# Nanobody recognition of a D-dopachrome decarboxylase

The target is D-dopachrome decarboxylase from Dermanyssoidea.

Target sequence: MPLCVLRTNLRHSAFGEDFHRLFSKCVADALNKPHEKVTVVLENEANMSRGGSKESTVWLTIESVGVFSAEKNKQISQTLRAHLRNLILVPENRVVITLRDLPKDELV

Starting nanobody, numbered sequentially like the target: EVQLLESGGGLVQPGGSLRLSCAASGRDFSELQVAWFRQAPGKERELVSEITRVGGTYYADSVKGRFTISRDNSKNTLYLQMNSLKPEDTAVYYCNAAGLENNKVREYWGQGTLVTVSS

In silico complex, binder last:
Amino acid sequence: MPLCVLRTNLRHSAFGEDFHRLFSKCVADALNKPHEKVTVVLENEANMSRGGSKESTVWLTIESVGVFSAEKNKQISQTLRAHLRNLILVPENRVVITLRDLPKDELV
Amino acid sequence: EVQLLESGGGLVQPGGSLRLSCAASGRDFSELQVAWFRQAPGKERELVSEITRVGGTYYADSVKGRFTISRDNSKNTLYLQMNSLKPEDTAVYYCNAAGLENNKVREYWGQGTLVTVSS
């Protein structure tokens, strides 16, 4: 079950009415998980920076059971970045993705 | 350099309709996120509506249900259909575009088109 938090300084209007549906499908695709098992939190208009700059930035955190590994994470990140590039206007070098493998017994 | 040219403004009576157009040039329009802003005399510029590159829309509460944003990538044009116009809609309407350029988000503005809603 993927748990996603997308933190960004982009304004609310930049995310169109369909964003939650579209992004959930993108995560499901990247992780090979059922779309209905994806949870998304969007934290927009955050006061955040990267490298001392307040230019457009995204920090995506995904936690899930049994999908992340050193071998898989590179491809998963590339797929997520391609989807984000299509959905929102953020420079590639200002997208930060953290992937955390959850122990099964911690998802209660 | 992206250039934006608005048209379609004018004088209209309350309850009337206008359609604004914004012609874009200088790069692939499909790469741009585009919006309409407006500024009434003595007020700050405010977002009216925005449309993403994949067609997602946003409307300010004050115009929701009365205004419709759309884009035609084949004509490099952004539109705003304004129905049921009210005197408080009187403002200069600006076309806004944003796109990635040299790994940064760049914004571009048109010169604006005046909409006056008055008897």

Every structure and binding outcome described here comes from computation, not from experiment.

## 1. E50→P

E50→P, in the nanobody's CDR2, was predicted to weaken binding greatly. The glutamate had formed a salt bridge with target R11, and had both hydrogen-bonded to and rested against target S13. Proline offers neither charge nor a polar side chain and also constrains the backbone, which may explain why no reliable complex emerged.

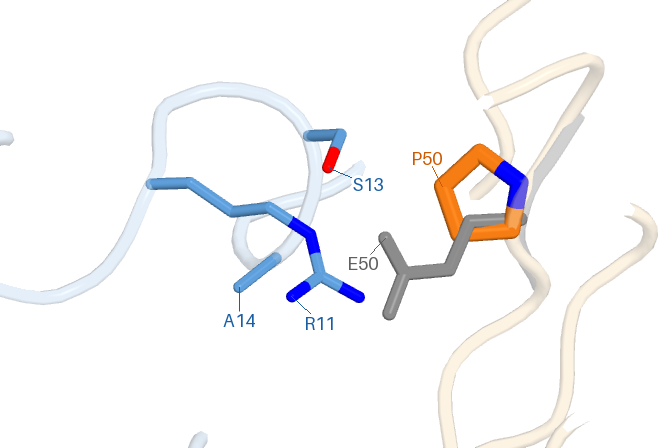
E50→P overlaid on the earlier pose near target R11, S13 and A14, with the old side chain gray, the new one orange and target residues blue. Dashes in these pictures mark polar contacts in a single prediction; the description keeps to bonds found in a majority of the models.

## 2. T57→Q

With T57→Q in CDR2, predicted binding was essentially unchanged. Threonine had only brushed target G16 and E17, whereas the glutamine formed a main-chain hydrogen bond with the backbone of E17. Such a bond needs no particular side chain, and the starting design remained the baseline.

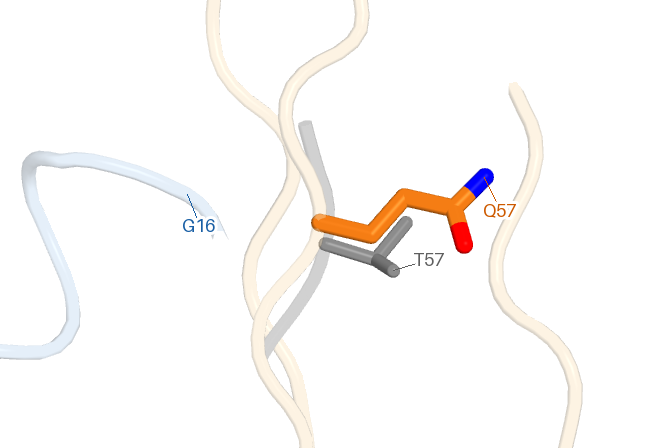
T57→Q beside target G16.

## 3. G56→P/Y58→G

The CDR2 pair G56→P/Y58→G brought a large predicted loss. Binder G56 had lain at the edge of target G16, and Y58 had packed against target H12 and S13. The variant could not be placed with confidence. Either a stiffened turn or the missing side chain at 58 could have been responsible.

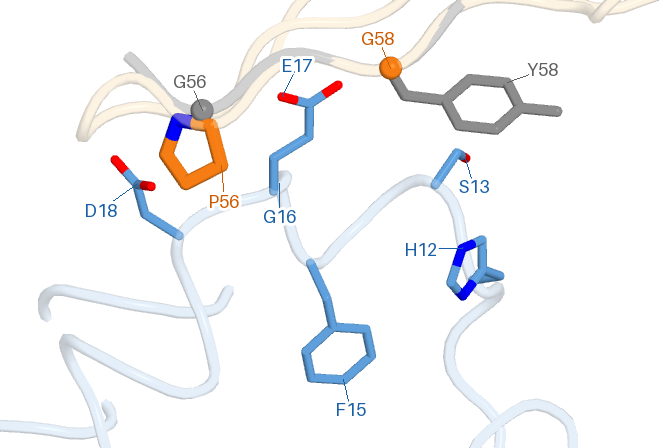
G56→P/Y58→G overlaid on the earlier pose near target H12, S13 and F15 to D18.

## 4. N96→W

N96→W, at the base of CDR3, came out ahead in the prediction and became the baseline. Like the asparagine, the tryptophan only grazed target R11, although binder N103 gained a hydrogen bond to the backbone of target E92. The bulky ring may have helped position the loop, but its own contacts did not explain the gain.

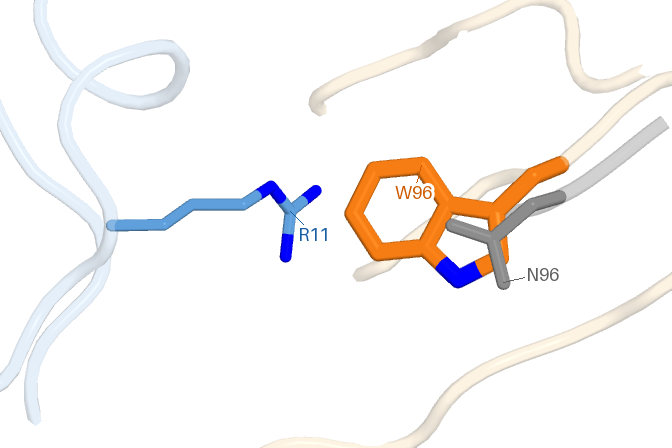
N96→W beside target R11.

## 5. R53→I/N103→D

For R53→I/N103→D, spanning CDR2 and CDR3, the predicted effect was negative. Arginine had donated hydrogen bonds to the backbone of target R85 and I88, while isoleucine merely skimmed N86 and L89. Aspartate at binder 103 lay against target N93 but lacked the asparagine's hydrogen bonds to N93 and the E92 backbone.

Binder L100 also exchanged target V90 for R85, and binder V105 lost its packing against L89 and P91. This design alone could not apportion the loss.

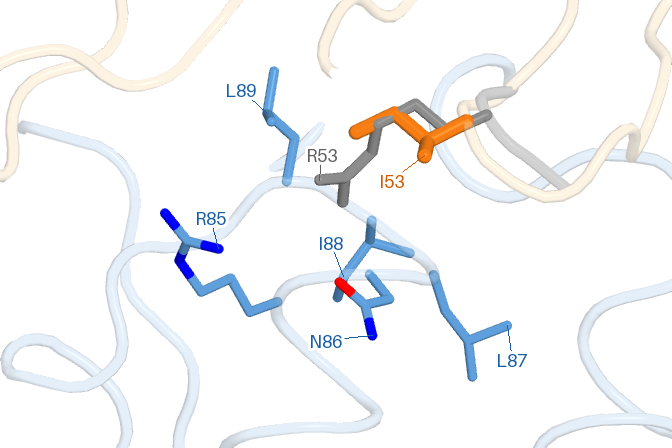
R53→I beside target R85 to L89.

## 6. R53→I

Predicted binding was also weaker with R53→I alone, so this substitution sufficed for a loss. The bonds to the target backbone at R85 and I88 disappeared, as a hydrocarbon side chain cannot donate them. Binder L100 again shifted from V90 to R85, and binder Q33 and N103 lost their hydrogen bonds to the backbone of target A14 and E92, respectively.

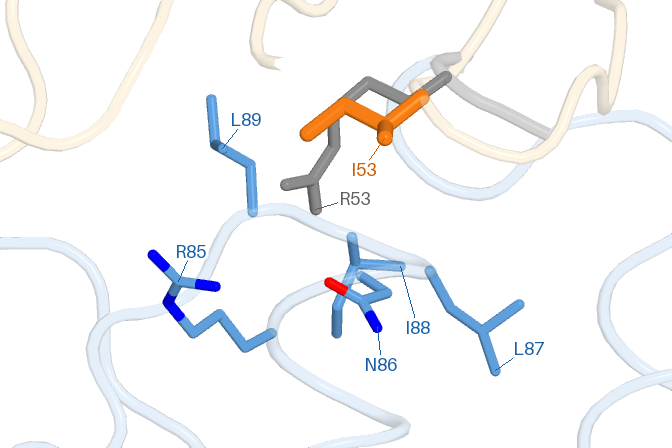
R53→I beside target R85, N86, L87, I88 and L89.

## 7. R53→Q

R53→Q fell far behind the baseline in the prediction. Glutamine can donate hydrogen bonds, yet it made only glancing contact with target N86 and L89, and binder N103 lost its bond to the E92 backbone. Polarity was apparently not enough: the carbonyls at this target helix end probably suit arginine's longer reach and positive charge.

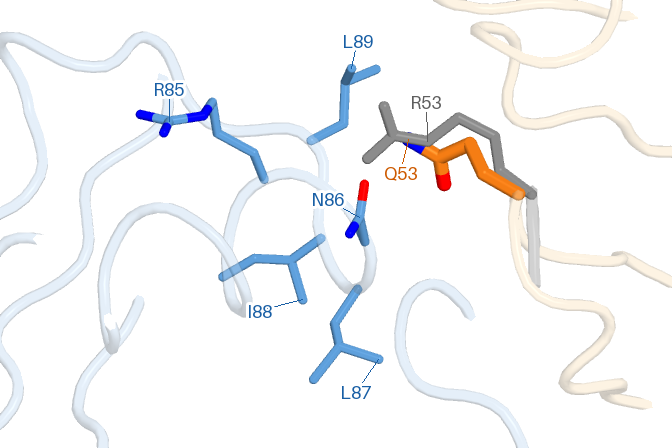
R53→Q beside target R85 to L89.

## 8. L100→F

L100→F in CDR3 made no appreciable predicted difference and was not kept. Leucine had covered target L89, V90 and P91; phenylalanine covered R85, L89 and V90. Binder R53 gained a bond to the target N86 backbone, while binder N103 lost its bonds to E92 and N93. This largely nonpolar patch seemed to accept either hydrophobic side chain.

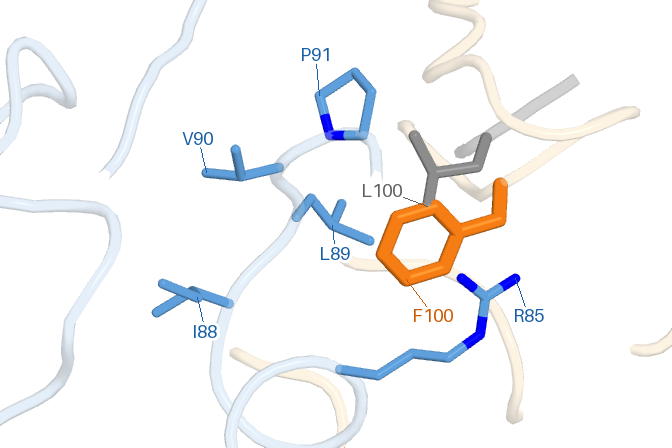
L100→F beside target R85 and I88 to P91.

## 9. E50→H

A large predicted loss followed E50→H, and no dependable binding geometry was found. Histidine can hydrogen-bond, but it cannot replace glutamate's negative charge opposite target R11. Together with the proline result, this suggested that the carboxylate's pairing with R11 and S13 anchored the interface.

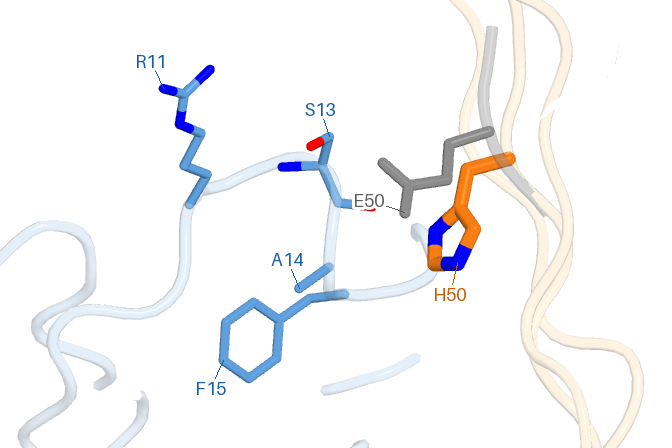
E50→H beside target R11, S13, A14 and F15.

## 10. Y58→S/A98→E

Y58→S/A98→E was predicted to strengthen binding and became the baseline, with W96 retained. In CDR2, serine gave up tyrosine's packing against target H12, kept contact with S13 and hydrogen-bonded to the S13 backbone. In CDR3, alanine had scarcely reached target L89; glutamate packed against it and formed a salt bridge with target R11.

These additions apparently outweighed the loss of binder N103's bond to E92 and binder V105's packing against L89. Neither substitution was tested alone, so the gain belonged to the pair.

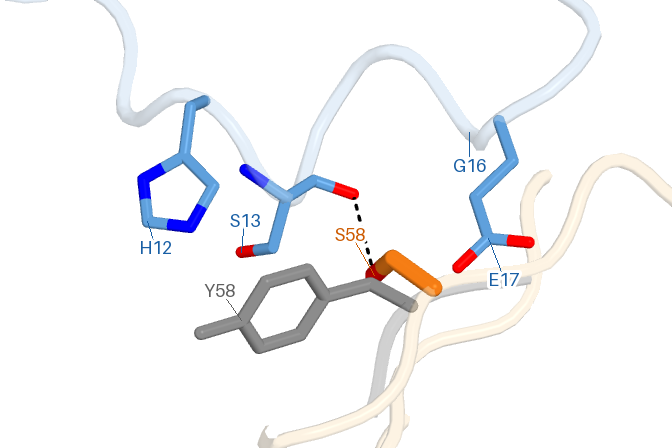
Y58→S beside target H12, S13, G16 and E17.

## 11. G56→Y

Predicted binding was much weaker with G56→Y. Glycine had been in slight contact with target G16 and D18, whereas tyrosine packed against L22 and L87. Binder Y59 gained a backbone hydrogen bond to target E17, and binder Q33 traded its bond to the A14 backbone for packing against L89. These contacts did not account for so large a loss; the CDR2 turn may need glycine's small size or backbone freedom.

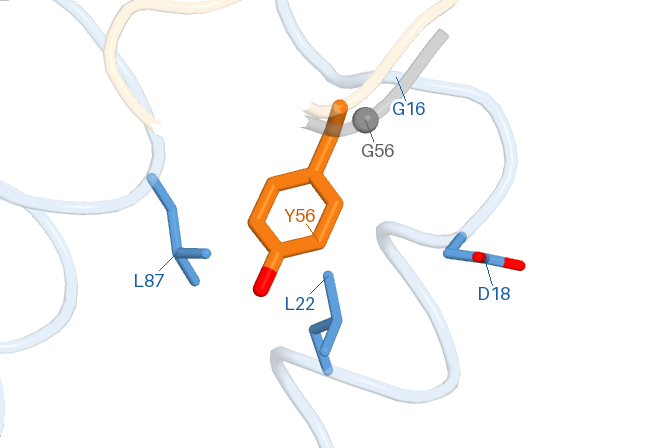
G56→Y beside target G16, D18, L22 and L87.

## 12. R53→I/W96→N

The predicted effect of R53→I/W96→N was strongly negative, leaving no trustworthy model of the complex. In the baseline, R53 had bonded to the target backbone at R85 and I88 and packed against L89, while W96 now lay against target R11. Each change had been the less favorable choice in earlier comparisons, so both plausibly contributed.

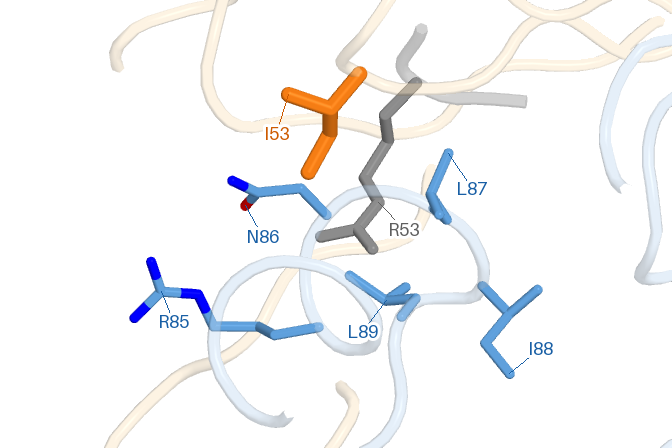
R53→I beside target R85 to L89.

## 13. G56→K/V105→Y

G56→K/V105→Y came out far behind in the prediction. Lysine replaced the CDR2 glycine near target G16 and D18, and tyrosine replaced the CDR3 valine that had rested on target P91. No convincing arrangement emerged. The result fitted a preference for glycine at 56, but left the effect of tyrosine at 105 unresolved.

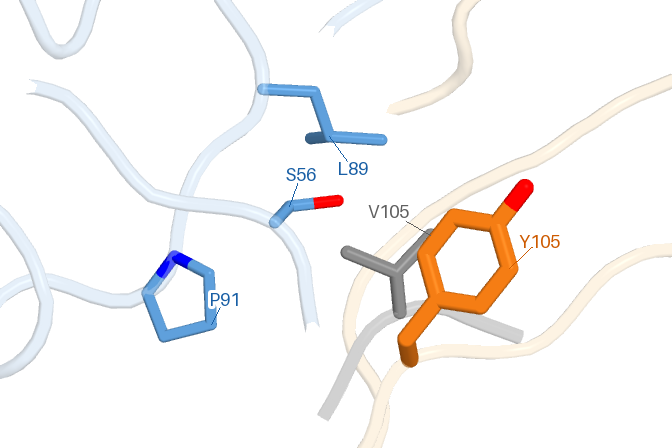
V105→Y overlaid on the earlier pose near target S56, L89 and P91.

## 14. R53→G/E98→M

R53→G/E98→M was predicted to weaken binding severely, and its placement on the target was uncertain. Glycine removed the side chain that had bonded to the backbone of target R85 and I88. Methionine might still pack against target L89, as both original residues had, but could not form a salt bridge with R11. The separate costs remained unknown.

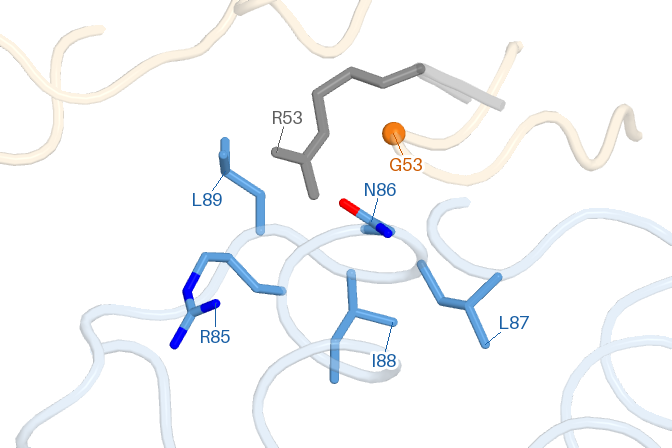
R53→G overlaid on the earlier pose near target R85 to L89.

## 15. R53→Y

R53→Y produced a large predicted loss, with no credible bound orientation. An aromatic ring might have replaced arginine's packing against target L89, but a neutral hydroxyl is a poor stand-in for a guanidinium group bridging backbone carbonyls. The result again pointed to arginine's particular chemistry.

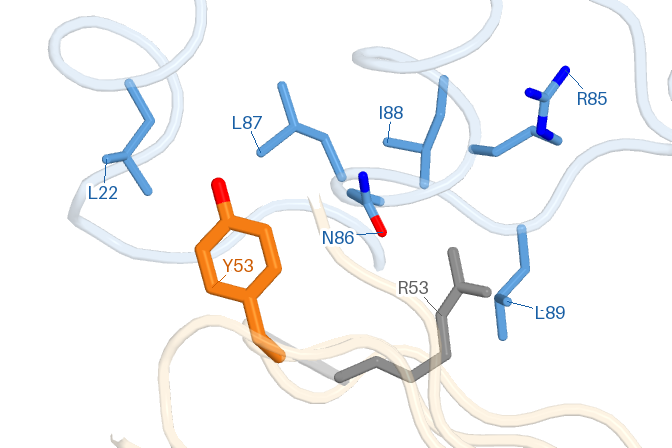
R53→Y beside target L22 and R85 to L89.

## 16. R53→Y/L100→F

With R53→Y/L100→F, predicted binding was again far weaker, and the complex could not be modelled reliably. Phenylalanine had earlier been tolerated in place of the leucine covering target L89, V90 and P91. Here it did not compensate for replacing R53, a change already sufficient for a large loss.

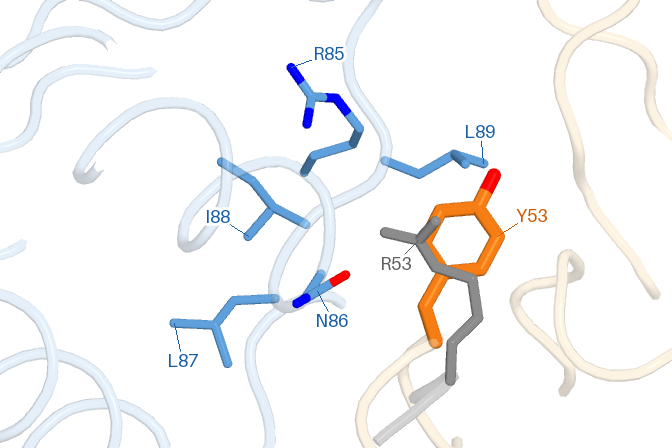
R53→Y overlaid on the earlier pose near target R85 to L89.

## 17. N103→D

N103→D left predicted binding about level, and the baseline stood. Asparagine's hydrogen bond to target N93 gave way to faint contact with P91 and N93. That bond therefore seemed dispensable, consistent with R53→I having driven the loss in design 5.

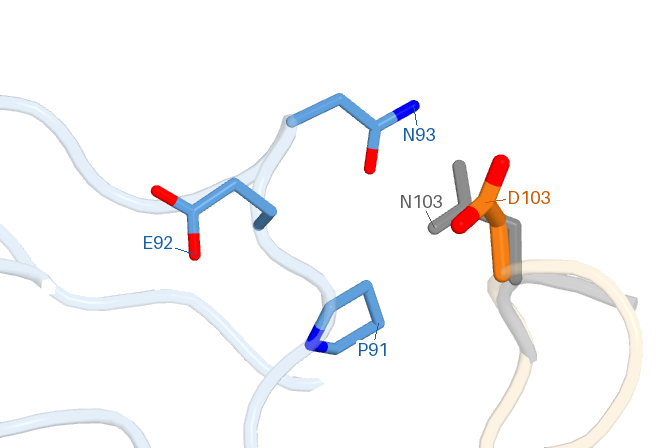
N103→D beside target P91, E92 and N93.

## What the predictions favor

The best design was design 10, carrying Y58→S/N96→W/A98→E. It had a confidently modelled interface and a large predicted gain over the start.

Final sequence: EVQLLESGGGLVQPGGSLRLSCAASGRDFSELQVAWFRQAPGKERELVSEITRVGGTSYADSVKGRFTISRDNSKNTLYLQMNSLKPEDTAVYYCWAEGLENNKVREYWGQGTLVTVSS

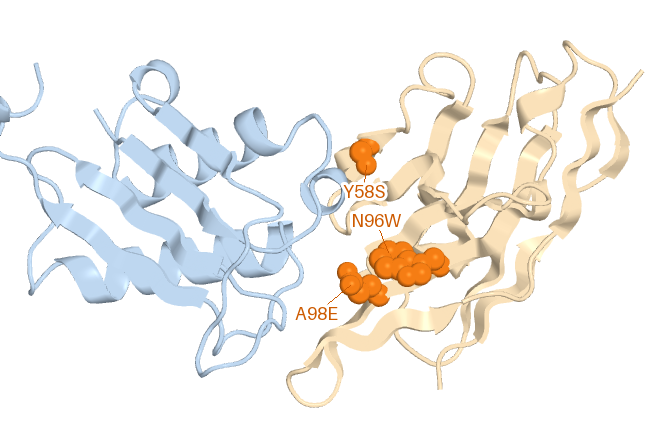
The final complex, with the target pale blue, the binder pale orange and side chains that differ from the start as orange spheres.

The predictions favor acidic side chains facing target R11. Binder E50 appeared central, also engaging S13, and E98 added a salt bridge while W96 packed against the same arginine. Serine at binder 58, favored together with E98, supplied a small polar partner for the S13 backbone. At the target's R85 and I88 carbonyls, the preference is for a long, positively charged donor: every design that replaced binder R53 fell behind.

The target's L89, V90 and P91 patch suits hydrophobic cover, with leucine or phenylalanine at binder 100 and valine at 105 alongside. Binder 57 tolerated glutamine and 103 tolerated aspartate. The modelled bond from binder Q33 to the A14 backbone and the salt bridge from binder K104 to target E55 were never tested directly.

The changes to avoid are removing the charge at binder 50, replacing R53, and putting a bulky side chain in place of G56, even one that adds contacts.